# Reading an antibody interface on the HAPLN2 Link domain

Our target is the Link domain of human hyaluronan and proteoglycan link protein 2: VVFPYQPSRGRYQFNYYEAKQACEEQDGRLATYSQLYQAWTEGLDWCNAGWLLEGSVRYPVLTARAPCGGRGRPGIRSYGPRDRMRDRYDAFCFT

Our starting binder is an antibody Fv: VH: QITLKESGPTLVKPTQTLTLTCTVSGFSLDKSVIHWIRQPPGKALEWLGVIILNDLIFYNAAFMSRLTITKDNSKNQVVLTMNNMDPVDTATYYCARNSTGSDGLGYWGQGTLVTVSS VL: DIQMTQSPSSLSASVGDRVTITCKASQDVYIMLAWYQQKPGKAPKLLIYDASNRATGVPDRFSGSGYGTDFTFTISSLQPEDIATYFCQQDASNTLTFGQGTKLEIK

Predicted complex (target, then binder):
Amino acid sequence: VVFPYQPSRGRYQFNYYEAKQACEEQDGRLATYSQLYQAWTEGLDWCNAGWLLEGSVRYPVLTARAPCGGRGRPGIRSYGPRDRMRDRYDAFCFT
Amino acid sequence: QITLKESGPTLVKPTQTLTLTCTVSGFSLDKSVIHWIRQPPGKALEWLGVIILNDLIFYNAAFMSRLTITKDNSKNQVVLTMNNMDPVDTATYYCARNSTGSDGLGYWGQGTLVTVSS
Amino acid sequence: DIQMTQSPSSLSASVGDRVTITCKASQDVYIMLAWYQQKPGKAPKLLIYDASNRATGVPDRFSGSGYGTDFTFTISSLQPEDIATYFCQQDASNTLTFGQGTKLEIK
Repeated sequence: VVFPYQPSRGRYQFNYYEAKQACEEQDGRLATYSQLYQAWTEGLDWCNAGWLLEGSVRYPVLTARAPCGGRGRPGIRSYGPRDRMRDRYDAFCFT
Repeated sequence: QITLKESGPTLVKPTQTLTLTCTVSGFSLDKSVIHWIRQPPGKALEWLGVIILNDLIFYNAAFMSRLTITKDNSKNQVVLTMNNMDPVDTATYYCARNSTGSDGLGYWGQGTLVTVSS
Repeated sequence: DIQMTQSPSSLSASVGDRVTITCKASQDVYIMLAWYQQKPGKAPKLLIYDASNRATGVPDRFSGSGYGTDFTFTISSLQPEDIATYFCQQDASNTLTFGQGTKLEIK
């Protein structure tokens, strides 16, 4: 099961390595793109960008809407810079 | 392995309706995103539209009055219909799908050349 | 729609040369830019996605960079099999748009 994860202090708190550890602390691992894609086809829609295992940063959109972190069509949309040490996002975790 | 193949007429007359079929293999069409793209000879690629989950469709505004995209999951087919063809619509038509690890278009059919002339 | 303008429209280079192609977007596309290779009579082949990531199986000599509106595609050491047309594509809006292409020849 894929789920978006952020700490209680708010969104976009993890660099890549922190996101990986956070998913492990939830008894899971960072989701792969393929796992996120499968969850998206099953209804996952999350308006925040999150790290994936491959080091990409994406957000799954089923319904295109303004201020959902992106524009254009539904999909597993790419997001911003993704320096594994400097850039901070949520995480997508897989259990 | 993932494959896509376009089929349909290679010659149509002006004002006729073009119908092209993209037959897919190696993946589940009902959970897939399929694009239609064309390339006039010697010119840039033009995106025509995309069919997404639950038959949600987005068309290029420049073509949307003439385009219909449908799919039949039981036949593994996506169908492009384009009305009122004109010689400027002469192009190679492709269907394409995102790659396994990204939303880049990593899987393309071989393309089919459609010539529109009297 | 977002217009994609490539430079140059064609170029000739020798085997071993470093080749650089640019792509400029009329609006911010962030990193939502891909590069494709197309050989005559063939479908496009994805080389780079998300501005800088190589697709699976793409040799290390191919690279991309950029953010926003200005993007660069580089072949670090041109090989004979790299003769093709190269083009960029954005996916930041509802409509995908493609650059007009850069035809690369070996001199």

Let's look at the site. The target offers a helical patch around Y37, W40 and T41, strands carrying R58, R77 and S78, and loops spanning R71 to P74 and Y79 to R82. Binder residues are labelled VH or VL and numbered sequentially along each chain.

Every structure and effect here is computed rather than measured. Each trial edits the best design so far, which we call the parent sequence.

## 1. VH L53F + VH F58Y + VH D103N + VL L96I

VH L53 rests on target W40 and T41, and VH F58 on R73 and P74. VH D103 forms a salt bridge with target R58, while VL L96 grazes R73.

The prediction classes this mutant as strongly affinity-reducing. No reliable pose emerges, and with four edits together we cannot assign blame.

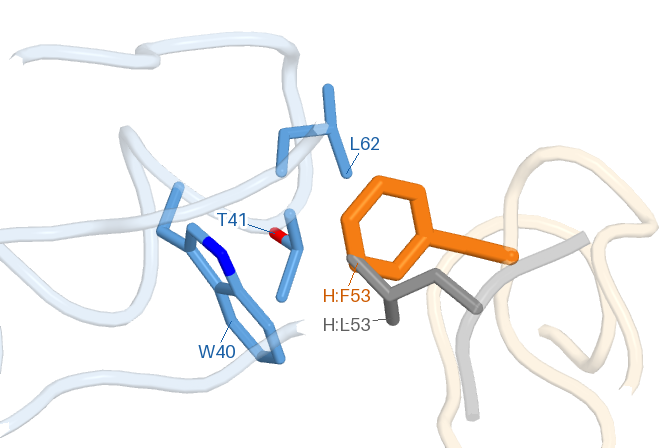
VH L53F, with the old side chain gray, the new one orange, and target W40, T41 and L62 blue. Each close-up shows one of several predicted models, with close polar atoms joined by dashes; the text counts only contacts that most of the models share.

## 2. VH D103N

Now take VH D103N alone, replacing the acidic partner of target R58 with an amide. For predicted binding, the edit is highly detrimental, and the binder's placement becomes uncertain. Asparagine is about the size of aspartate, so the lost charge is the likely cause.

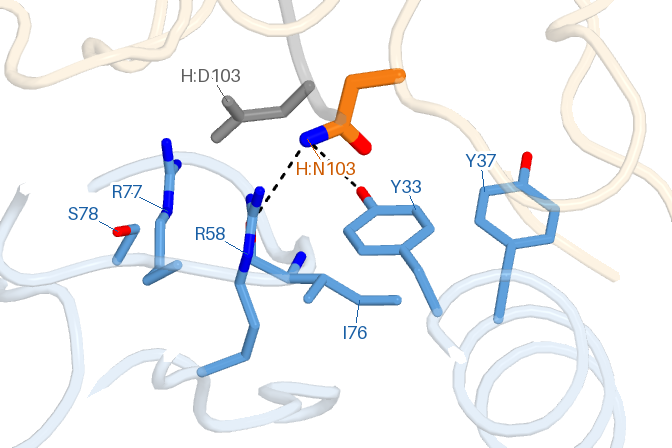
VH D103N among target Y33, Y37, R58 and R77.

## 3. VH L53S

VH L53, in CDR-H2, lies against target W40 and T41. With serine there, we probably have a much worse binder, by the computation. There is no dependable pose to inspect, but a small polar side chain presumably cannot cover the tryptophan as leucine does.

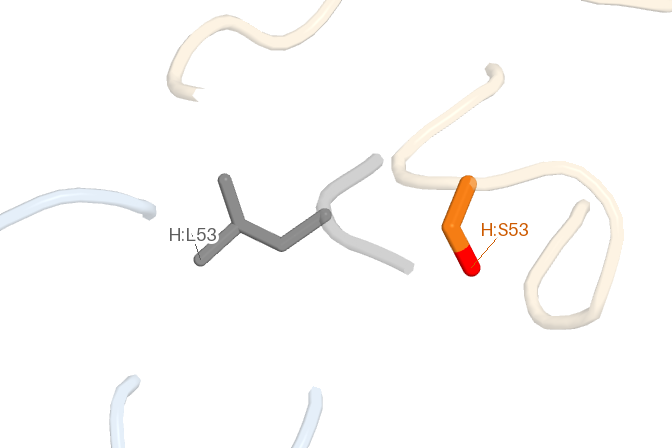
VH L53S, with the old binder laid onto the new pose.

## 4. VL N53Y

Over in CDR-L2, VL N53 only brushes target R82. Carrying VL N53Y, the binder is essentially unchanged in predicted binding, so the parent sequence stays.

The tyrosine meets target G55, S56 and R82, hydrogen-bonding to R82 and the G55 backbone. However, the salt bridge from VL D50 to target R82 disappears, among other changes. Gains and losses may cancel.

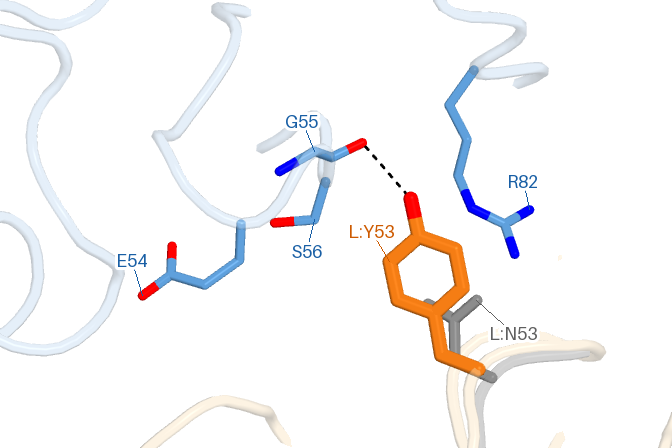
VL N53Y beside target E54, G55, S56 and R82.

## 5. VH S32Y

VH S32, in CDR-H1, makes marginal contact with target Y37. The tyrosine mutant is classed as sharply lowering predicted affinity, and it has no trustworthy pose. Perhaps the ring is too bulky for this part of the loop.

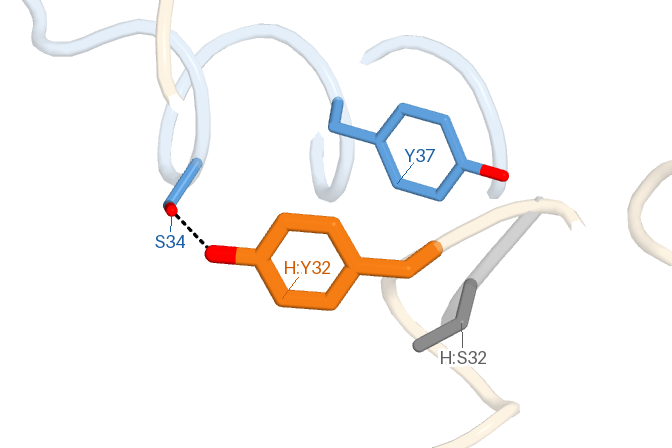
VH S32Y near target S34 and Y37, with the old binder overlaid on the new pose.

## 6. VL D50T

VL D50 forms salt bridges with target R58 and R82. For modelled binding, threonine here is roughly neutral, and we keep the parent sequence.

Threonine scarcely reaches target R58, and the pose shifts. VH L56 picks up target L62, for example, while VH L53 leaves W40. New contacts may compensate for the missing bridges.

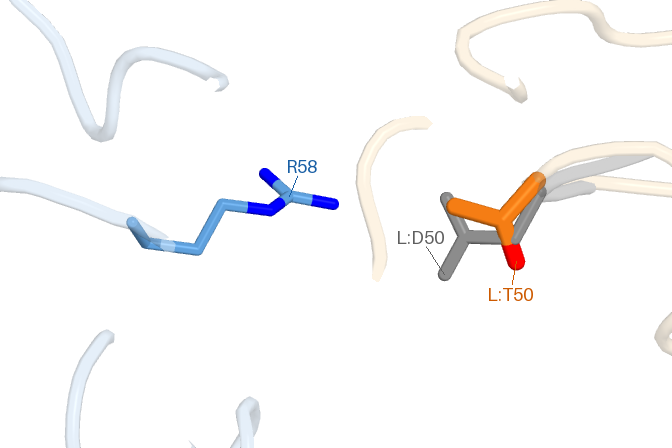
VL D50T and target R58, with the old binder superimposed on the new pose.

## 7. VH K31S

VH K31 hydrogen-bonds through its backbone to target Y37 and leans on T41. The calculation marks VH K31S as probably a far worse binder, with no convincing pose. Serine retains the backbone atoms, which suggests that lysine's length or charge matters.

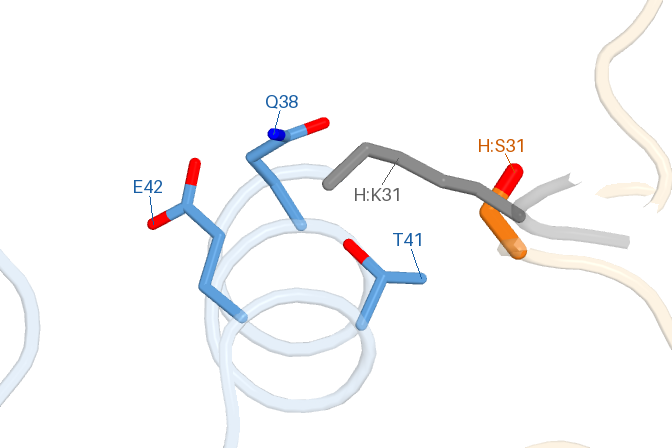
VH K31S near target Q38, T41 and E42.

## 8. VH K31L

What about leucine in place of that same lysine, beside target Y37 and T41? Carrying VH K31L, the binder is severely impaired in predicted binding, and its pose is unresolved. Neither a small polar residue nor a hydrophobic one substitutes, so lysine's charge or flexible reach may be needed.

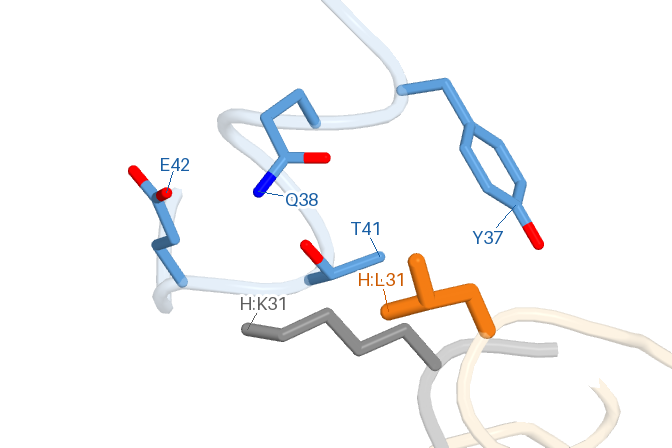
VH K31L with target Y37, Q38, T41 and E42.

## 9. VL L96I

Next comes VL L96I alone, in CDR-L3, where leucine just grazes target R73. We classify this mutant as slightly affinity-enhancing in the prediction, and it becomes the parent sequence.

Isoleucine settles against target R73, perhaps because its branching fits the arginine better. Elsewhere, VH T100 gains a hydrogen bond to target S34 and VL D50 loses its bridge to R82, but both changes also occur in trial 4 without net benefit.

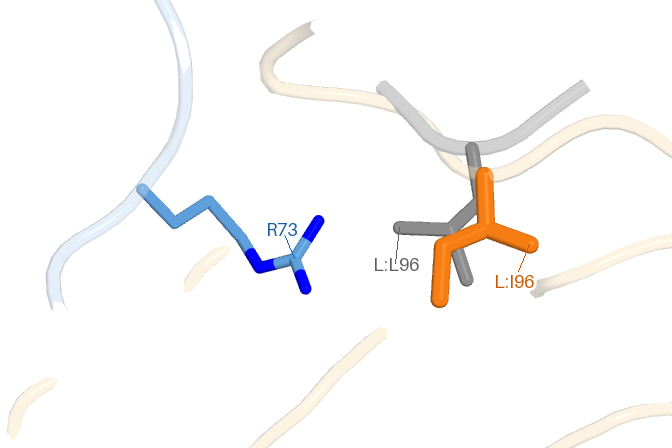
VL L96I next to target R73.

## 10. VH H35D

VH H35 also lightly touches target R73, and this edit puts an acid there. For binding, VH H35D is predicted to be very detrimental, leaving no reliable pose. Contacts cannot explain this, although the position is usually partly buried in antibodies, where a charge can be costly.

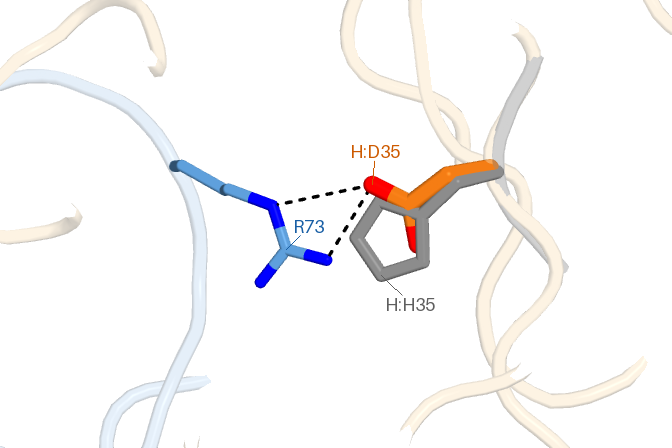
VH H35D and target R73, with the old binder laid onto the new pose.

## 11. VH G101M + VH D103F + VL N53Y + VL D91E

VH G101 skims target Y33, while VH D103 hydrogen-bonds to Y33 and pairs with R58. VL N53 now hydrogen-bonds to target R82, and VL D91 bridges R73 and R77.

The computed verdict is probably a much worse binder, without a credible pose. Losing the VH D103 charge is a suspect, given trial 2, but the other edits could contribute.

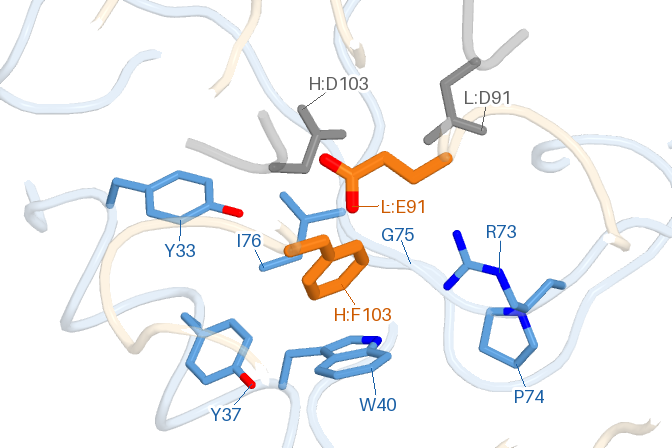
VH D103F + VL D91E amid target Y33, Y37, W40, R73 and P74.

## 12. VH T100N + VL Y30D + VL M32E + VL N94D

The backbones of VH T100 and VL N94 hydrogen-bond to target S34 and R73, respectively. VL Y30 hardly reaches target R71, and VL M32 rests on S78. Carrying all four edits, the binder is improved in predicted binding and becomes the parent sequence.

VL D30 hydrogen-bonds to the backbone of target G80. VL E32 keeps target S78 and adds a salt bridge to R71. VL D94 lies along target R71 and G72, bonding to the G72 and R73 backbone, while VH N100 loses the S34 bond. Added acids plausibly suit this arginine-rich surface, though this trial isolates none of them.

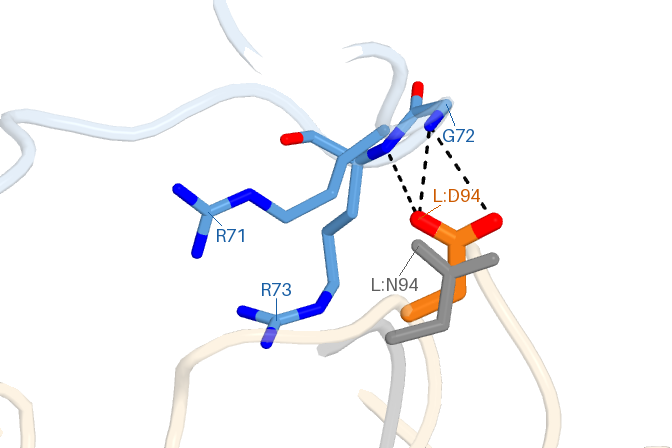
VL N94D against target R71, G72 and R73.

## 13. VH L53M + VH F58Y + VH G101I + VL A92Y

VH L53 covers target W40 and T41, and VH F58 spans G72 to P74. VH G101 brushes target Y33 and R58, and the VL A92 backbone bonds to R71. This mutant falls in the affinity-reducing class, as computed, so we leave it behind.

VH M53 additionally reaches target L62, and VL Y92 leans on R71. But VH Y58 loses target P74, VH I52 loses W40, and VH K31 loses its bond to Y37. Those losses may outweigh the gains, though we cannot single out an edit.

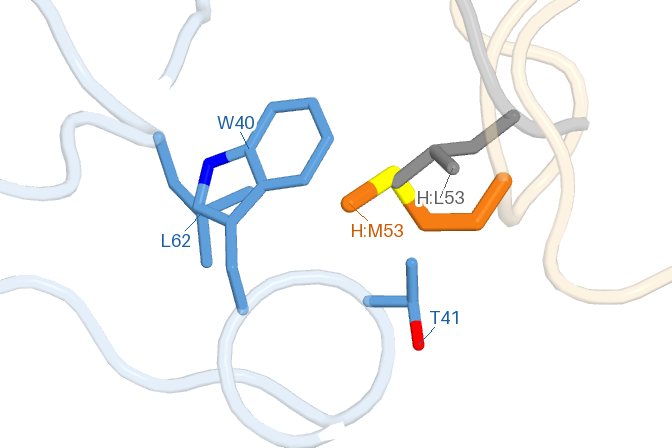
VH L53M near target W40, T41 and L62.

## 14. VL D94Y

VL D94 sits along target R71 to R73, hydrogen-bonding to that loop's backbone. For predicted binding, tyrosine here is greatly beneficial, and we carry it forward.

VL Y94 lies against target G72 and R73 and makes a backbone-to-backbone hydrogen bond with R71. VH G101 gains a bond to target R58, although VL E32 loses its R71 bridge. A broad ring seems to suit this glycine and arginine surface better than a charge does.

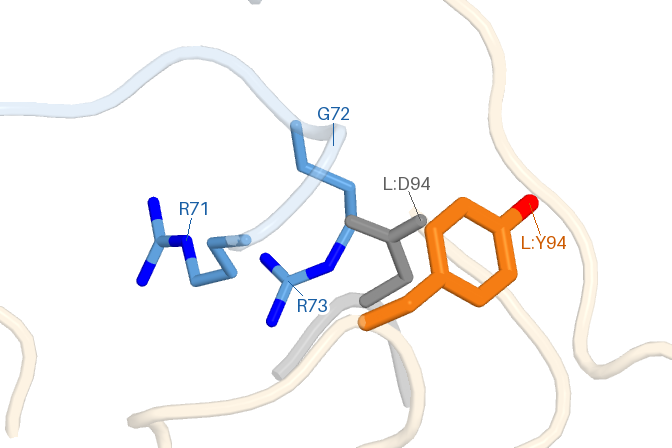
VL D94Y alongside target R71, G72 and R73.

## 15. VL D30Y

VL D30 contacts target Y79 and hydrogen-bonds to the G80 backbone. Restoring the original tyrosine gives what is probably, by prediction, a far worse binder, so aspartate stays.

Tyrosine only skims target R71 and G80, and neighbouring VL I31 loses S78 and Y79. The small acid likely lets CDR-L1 sit close, which supports a role for VL Y30D in trial 12.

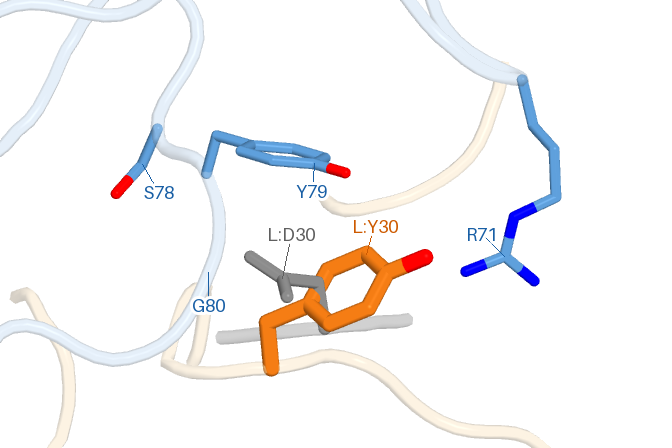
VL D30Y with target R71, S78, Y79 and G80.

## What this target wants

The best design carries VH T100N + VL Y30D + VL M32E + VL N94Y + VL L96I and is predicted to bind far better than the start: VH: QITLKESGPTLVKPTQTLTLTCTVSGFSLDKSVIHWIRQPPGKALEWLGVIILNDLIFYNAAFMSRLTITKDNSKNQVVLTMNNMDPVDTATYYCARNSNGSDGLGYWGQGTLVTVSS VL: DIQMTQSPSSLSASVGDRVTITCKASQDVDIELAWYQQKPGKAPKLLIYDASNRATGVPDRFSGSGYGTDFTFTISSLQPEDIATYFCQQDASYTITFGQGTKLEIK

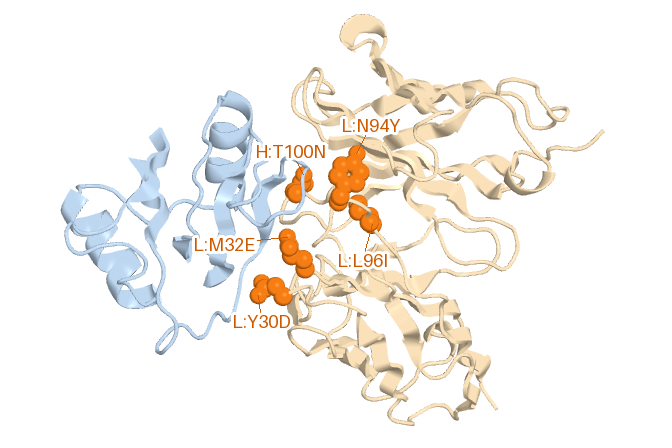
The final complex, with the target pale blue, the binder pale orange, and side chains that differ from the start as orange spheres.

So what do the predictions favor? In VH, they favor hydrophobic cover for target W40 and P74, supplied by V33, I52, L53 and F58, along with lysine at VH 31.

In VL, they favor aspartate at 30 beside target G80, tyrosine at 94 against G72 and R73 and, slightly, isoleucine at 96. Acids meet the arginines: in the final model, VL E32 pairs with target R77, VL D91 with R71 and R73, and VL D50 with R58 and R82. That last acid is replaceable in the starting design, whereas the VH D103 charge appears important there, even though its bridge is absent from the final model.

The predictions argue against serine at VH 53, serine or leucine at VH 31, tyrosine at VH 32 or VL 30, and aspartate at VH 35. Above all, they favor local fit: an acid near an arginine, or an extra contact, does not by itself make a better design.